This site posed a problem of mixed chemistry: on a largely helical surface, a lysine and a glutamate sat beside nonpolar side chains, and a binder had to cover the nonpolar groups without leaving buried charges unpaired. The target was a Bacillales protein annotated as bacteriocin-protection, YdeI or OmpD-associated, possibly a single domain of it, and the binder was a nanobody. All structures and binding outcomes described here were computed by prediction, and none was measured.

Target sequence: MKFSRMVKLDDIYIIVGLKQQTVRKKSTASSQRVKDYIDDIPKIEEDLADVPKELAFYQSLTSGYKKDWARYVYSAKQEATREKRRQEMKEILSLGFKTKELYRQGK

Starting nanobody: QVQLQESGGGLVQAGGSLRLSCAASGSTFSLNIMGWYRQAPGKQRELVAVIANDATVYADSVKGRFTISRDNAKNTVYLQMDSLRPEDTAVYYCNASKFAFRGEEYWGQGTQVTVSS

A model of the two together, with the target as the first chain:
């Protein structure tokens, strides 16, 4: 019984040498090719529970902007970085900017 | 410059309903966030409800009983309060913000709501 995880997405036959490709493919193949962070949107809403005006503004954003914020916070691996990004997000939302990029442009 | 005027408060029996209104006047363009807060005697002011565009946020204590809505043509926000309880007794304040103009936050003078048992 050999687990030849026949990698089927792109080109899948890289079995054992796929250990490194499997790590790459695990990041792409075990889920979507590009994580869109939609499942992290509820976590953002929980993070904003103590700032209800910012929460309401966040909830009024398009799905794309909501996902961009979720990506910004939850793509970070370390909790210290996530917390720093949460505070930055709260500040930027409190100023009425839909994105960090718009905030940096002064819009 | 922006003025907020609340109305609709009063005395009501438990289980009853009231509808609060808050009309905004003056330079009201870009009022992005409107809402209702309340303060009972001896307590800190607390959020009741906030509306931004079509998104709404409610305090847990009022979910299912209170409904915030907004009429943009009249620059007016409403709070429909149903199934009122004595613990809803408080001064209710209208609040409005222009997010794009940092720190421009406006408060009404408040309207008393008293719910008798």
């Amino acid at each position: 019984m050999k687990f030849s995880r026949m990698v089927k997405l792109d080109d899948i036959y890289i079995i054992v040498g796929l250990k490194q490709q499997t790590v790459r493919k695990k990041s792409t193949a075990s889920s979507q090719r590009v994580k869109d962070y939609i499942d992290d949107i509820p976590k953002i809403e929980e993070d904003l529970a103590d700032v209800p005006k910012e929460l309401a503004f966040y909830q009024s954003l398009t799905s794309g902007y909501k996902k961009d914020w979720a990506r910004y916070v939850y793509s970070a691996k370390q909790e210290a970085t996530r917390e720093k990004r949460r505070q930055e997000m709260k500040e930027i939302l409190s100023l009425g900017f839909k994105t960090k990029e718009l905030y940096r442009q002064g819009k | 410059q922006v003025q907020l005027q609340e109305s609709g408060g009063g005395l009501v029996q438990a289980g009853g309903s009231l509808r609060l209104s808050c009309a905004a006047s003056g330079s009201t363009f870009s009022l992005n966030i409107m809402g209702w807060y309340r303060q009972a005697p001896g307590k800190q002011r607390e959020l009741v409800a906030v509306i931004a565009n079509d998104a709404t946020v409610y305090a847990d204590s009022v979910k299912g009983r209170f409904t915030i809505s907004r009429d943009n043509a009249k620059n007016t926000v409403y709070l429909q309060m149903d199934s009122l309880r004595p613990e809803d007794t408080a001064v209710y304040y209208c609040n409005a913000s222009k997010f794009a103009f940092r720190g421009e936050e406006y408060w009404g003078q408040g309207t008393q709501v008293t719910v008798s048992s």

Residues were numbered sequentially along each chain, without an antibody numbering scheme. Every mutation was in the binder, and each variant was built on the running best and compared with it.

The first variant combined N32L in CDR1 with S97N in CDR3. The starting design could not be placed reliably on the target, so neither original residue had defined contacts. Predicted affinity was higher, and this became the running best. N97 hydrogen-bonded to target K53, while L32 found no consistent partner. The amide may have helped locate the binder by accepting a bond from the lysine, although neither mutation was tested alone.

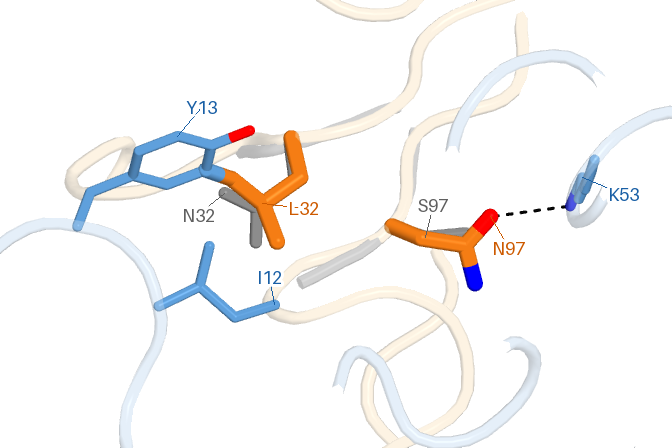
S97N and N32L near target I12, Y13 and K53, with old side chains gray, new ones orange and target residues blue. These views use one predicted model apiece and draw its polar contacts as dashes; the text follows the consensus of the predictions, so the two can differ.

A52F+N97T changed a CDR2 alanine lying against target A56 and the asparagine bonded to target K53. The pair was predicted to be neutral and was not kept. F52 reached target F57 and S60, and T97 retained the hydrogen bond, but the binder shifted. Contacts gained by binder A55 and F99 were perhaps offset by Y37 and F101 leaving target K53, and F101 also leaving target E54.

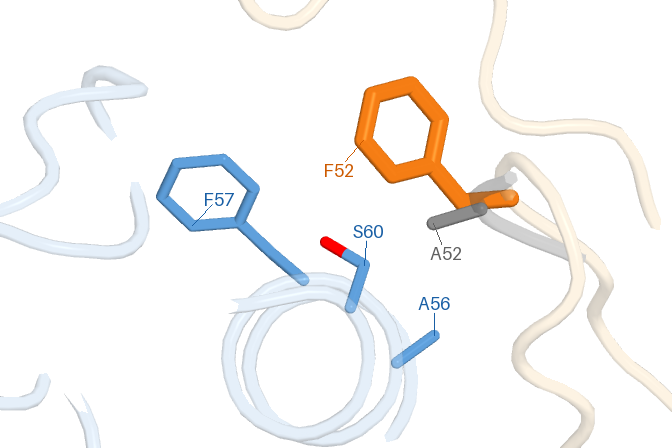
A52F beside target A56, F57 and S60.

S30L+V57K altered a CDR1 serine with no regular contact and a CDR2 valine nestled against target P52, L55 and A56. The predicted loss was large, and the variant was discarded. No credible binding pose remained. Placing a long, charged lysine against nonpolar residues was the likelier cause, though S30L could have contributed.

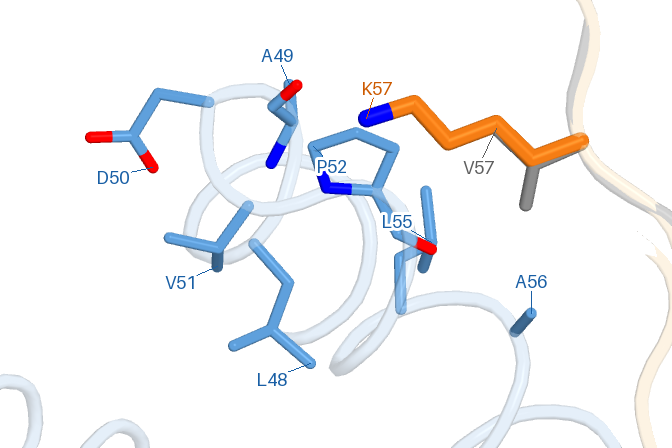
V57K overlaid on the earlier pose, near target P52, L55 and A56.

In A55I+F101T, the CDR2 alanine had rested on target Q59 and S60. The CDR3 phenylalanine had contacted target K53, E54 and S94, with a backbone-to-backbone hydrogen bond to S94. The modelled interface deteriorated sharply, so both mutations were dropped. The complex could no longer be placed with confidence. Threonine probably could not replace the ring's broad surface, and isoleucine may have crowded the helix.

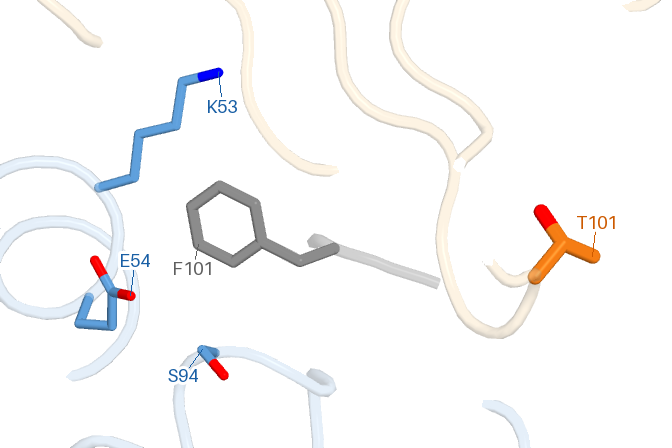
F101T overlaid on the earlier pose, with target K53, E54 and S94.

A100P replaced a CDR3 alanine that only grazed target S94, L95 and G96. It was predicted to be beneficial and joined the running best. P100 settled against target L95, and neighbouring binder F99 gained contact with target L95 and G96. Proline restricts the backbone and offers a nonpolar ring, so it may have both shaped the loop and complemented the leucine.

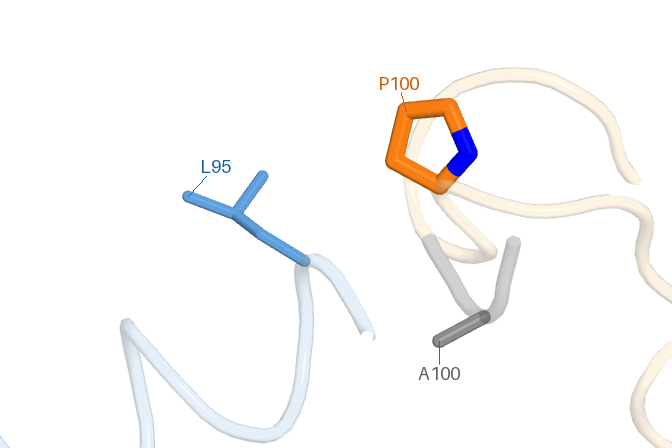
A100P next to target L95.

A52V+F99P exchanged the alanine on target A56 and the phenylalanine now spanning target L95, G96 and F97. The result was a predicted gain, and both were carried forward. V52 kept target A56 and added F57 and S60, whereas P99 touched only target G96. Valine may have filled space along the helix while the adjacent prolines stiffened CDR3, but their contributions could not be separated.

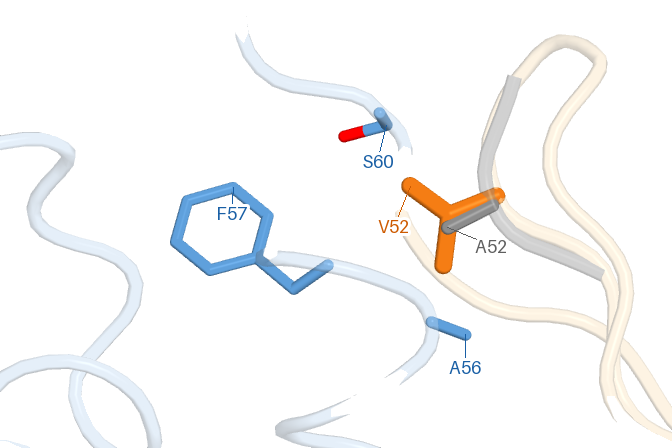
A52V against target A56, F57 and S60.

P99L+P100F substituted both prolines, which had contacted target G96 and L95, respectively. Predicted affinity was much lower, and the prolines stayed. L99 touched target F57 and G96, but F100 merely brushed target L95 and G96. Although binder R102 gained target L95, binder L32 and F101 lost target F57, and F101 also lost G96. Larger, less constrained residues apparently disturbed the surrounding packing.

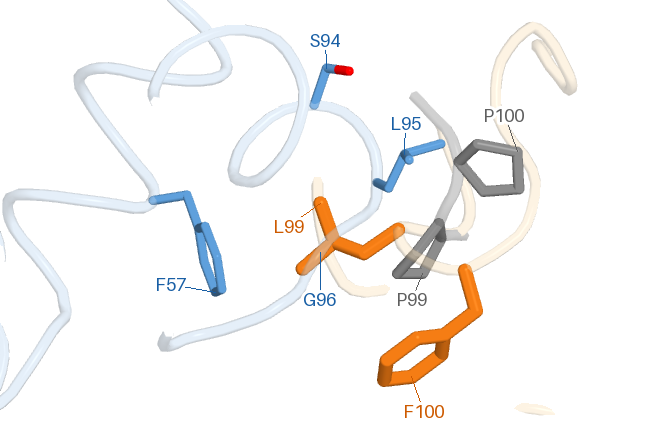
P99L and P100F near target F57, S94, L95 and G96.

V57L lengthened the side chain seated on target P52, L55 and A56. The mutation was predicted to be deleterious, and valine was retained. The pose moved, with L57 touching target F3 and L55 but no longer P52 or A56. Because both side chains are nonpolar, the result suggested that size and branching mattered here.

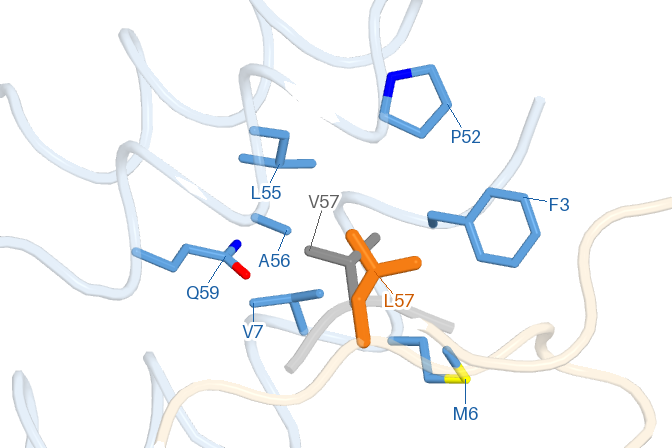
V57L among target F3, P52, L55 and A56.

D54L+E105D changed a CDR2 aspartate without a steady partner and a CDR3 glutamate that formed a salt bridge with target K53. The modelled interface deteriorated, and neither was adopted. L54 remained unengaged and D105 kept the bridge. Binder R102 gained target S94, but binder Y37 lost target K53 and F101 lost target G96. The shorter acid may have strained the arrangement around the lysine, though D54L could also have been responsible.

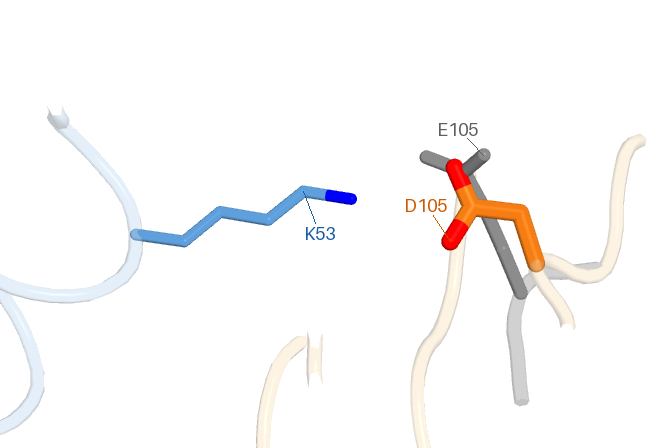
E105D with target K53.

D54S+A55S put serine in place of the same aspartate and of the alanine on target Q59 and S60. A predicted loss followed, leaving the running best unchanged. S54 had no persistent contact, while S55 kept the packing and added hydrogen bonds to target Q59 and the backbone of target A56. The contacts did not explain the loss, although polar groups must give up water to form such bonds.

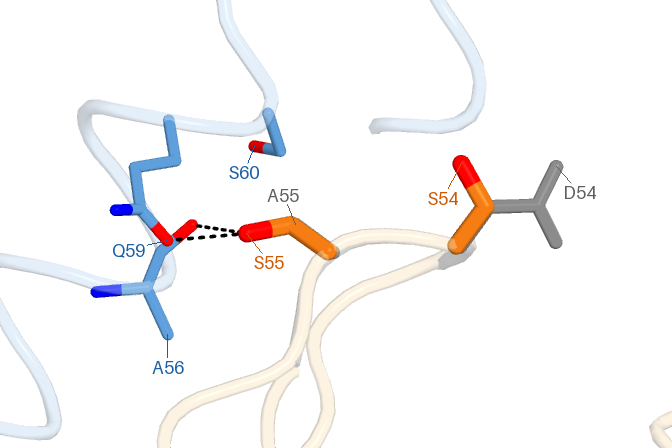
A55S and D54S near target A56, Q59 and S60.

I33P+V50R replaced a CDR1 isoleucine lying on target K53 and a CDR2 valine at the fringe of target P52, K53 and A56. The combination was predicted to be strongly deleterious and was set aside. It yielded no dependable pose. Proline could have distorted the binder backbone, or arginine could have introduced bulk and a like charge beside the lysine.

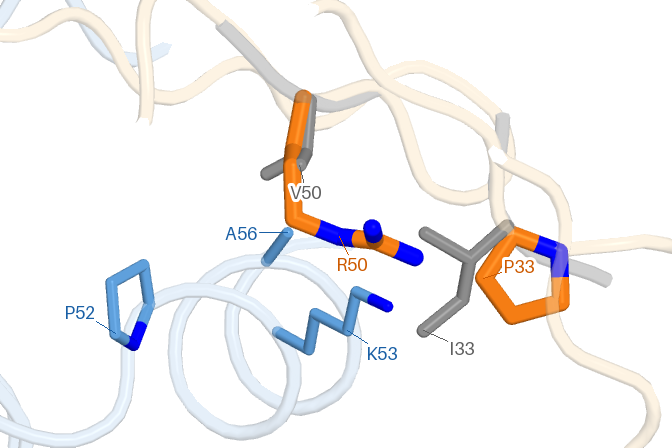
V50R and I33P overlaid on the earlier pose, near target P52, K53 and A56.

T56L+P99Y changed a CDR2 threonine with no lasting contact and the proline on target G96. Predicted affinity was far lower, and the pair was rejected. L56 skimmed target Q59 and Y99 contacted target F57 and G96, but the binder moved and F101 lost its backbone bond to target S94. Since phenylalanine had occupied position 99 in earlier running bests, a ring alone was an incomplete explanation; lost loop restraint, the hydroxyl or T56L might have mattered.

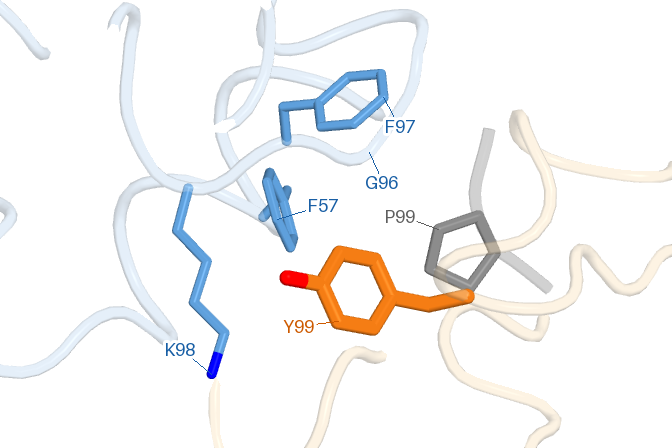
P99Y near target F57, G96, F97 and K98.

L32A+F101T shortened the leucine that by now lay on target F57 and the phenylalanine contacting target K53, E54, F57, S94 and G96. This gave a large predicted loss and was not retained. Neither replacement held a consistent contact, and binder N97 stopped packing against target K53. Stripping nonpolar surface from both residues around target F57 was the probable cause.

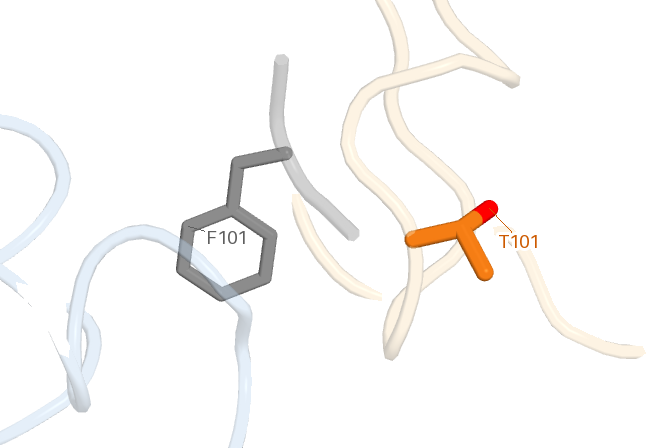
F101T, with no target residue close enough to be drawn.

V50I+D54T enlarged the valine at the edge of target P52, K53 and A56 and replaced the unpartnered aspartate. Predicted affinity was essentially unchanged, so the running best stood. I50 packed more fully against those residues and T54 stayed free, but binder Y37 lost target K53. The extra carbon may simply have traded one contact for another.

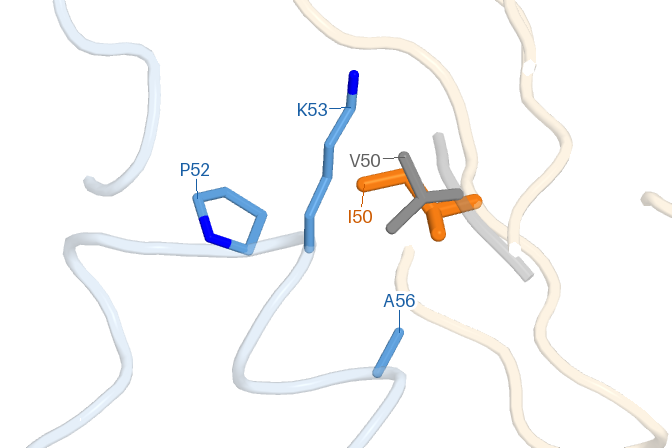
V50I against target P52, K53 and A56.

F101K changed only the phenylalanine that spanned target K53, E54, F57, S94 and G96 and made the backbone bond to S94. The modelled interface deteriorated severely, and phenylalanine was kept. K101 only glanced off target L95. In the shifted pose, binder L32 left target F57 and P100 moved from target L95 to F97; new contacts from binder Y37 and V50 did not compensate. This isolated mutation supported an anchoring role for the ring, consistent with both F101T variants.

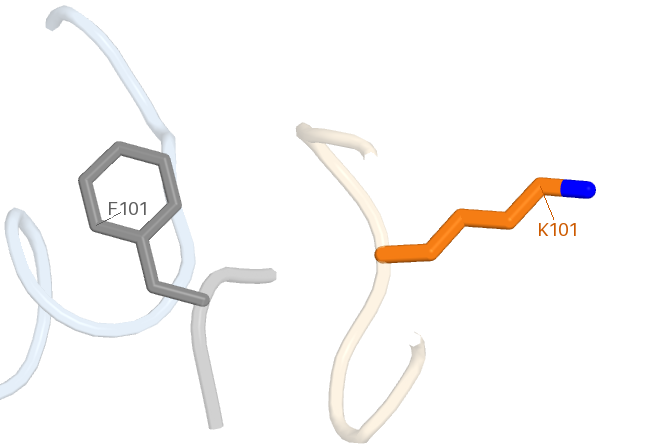
F101K, with no target residue near enough to be shown.

V57R+R102H replaced the valine on target P52, L55 and A56 and a CDR3 arginine salt-bridged to target E54. The predicted loss was substantial, and neither mutation went forward. No reliable complex emerged. As with V57K, a long cation probably fitted the nonpolar patch poorly, while histidine, mostly uncharged at neutral pH, was unlikely to preserve the bridge.

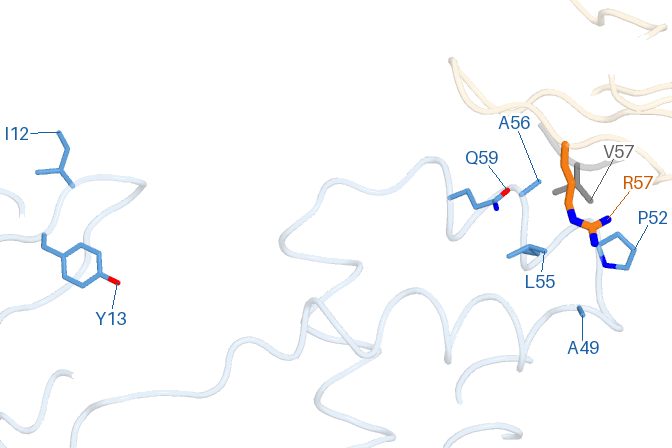
V57R near target P52, L55, A56 and Q59.

S30G+G103S exchanged a CDR1 serine and a CDR3 glycine, neither in steady contact with the target. The modelled interface improved, and the variant became the running best. The new residues likewise made no regular contacts, so the gain had no direct explanation; altered loop conformations were one possibility.

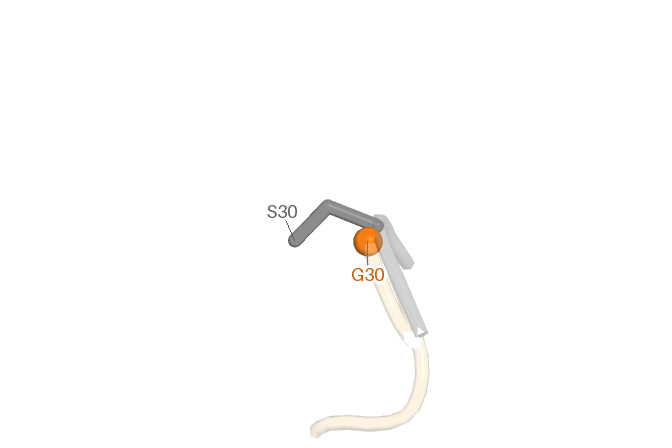
S30G, with no target residue within drawing range.

The best design overall therefore carried S30G+N32L+A52V+S97N+F99P+A100P+G103S. Its predicted affinity was far higher than that of the start, and its interface was modelled with confidence.

Final nanobody: QVQLQESGGGLVQAGGSLRLSCAASGSTFGLLIMGWYRQAPGKQRELVAVIVNDATVYADSVKGRFTISRDNAKNTVYLQMDSLRPEDTAVYYCNANKPPFRSEEYWGQGTQVTVSS

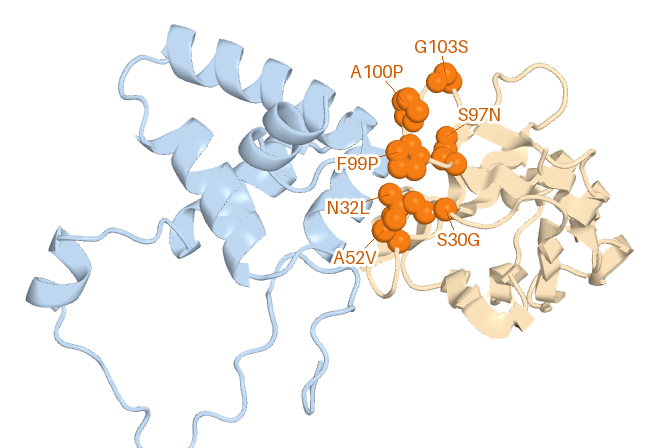
The final complex, with the target pale blue, the binder pale orange and side chains that differ from the start as orange spheres.

For this target, the predictions favored a phenylalanine anchor at binder position 101, covering target K53, E54, F57, S94 and G96 and bonded through its backbone to S94. The adjacent prolines at 99 and 100 suited target G96 and L95. Compact nonpolar side chains suited the helix: binder V52 on target A56, F57 and S60, binder A55 on target Q59 and S60, and binder V57 on target L55 and A56. Binder L32 added cover on target F57, and framework L47 on target P52.

The favored design also gave both charges partners. Target K53 had hydrogen bonds with binder N95 and N97, a salt bridge with binder E105 and packing from binder I33 and Y37, while target E54 paired with binder R102. Single mutations argued against lysine in place of the anchor and against lengthening binder V57. Paired mutations argued, less specifically, against threonine at binder position 101, cations at 57, arginine at 50, proline at 33 and replacing the CDR3 prolines. Added contacts or hydrogen bonds did not by themselves ensure a predicted gain.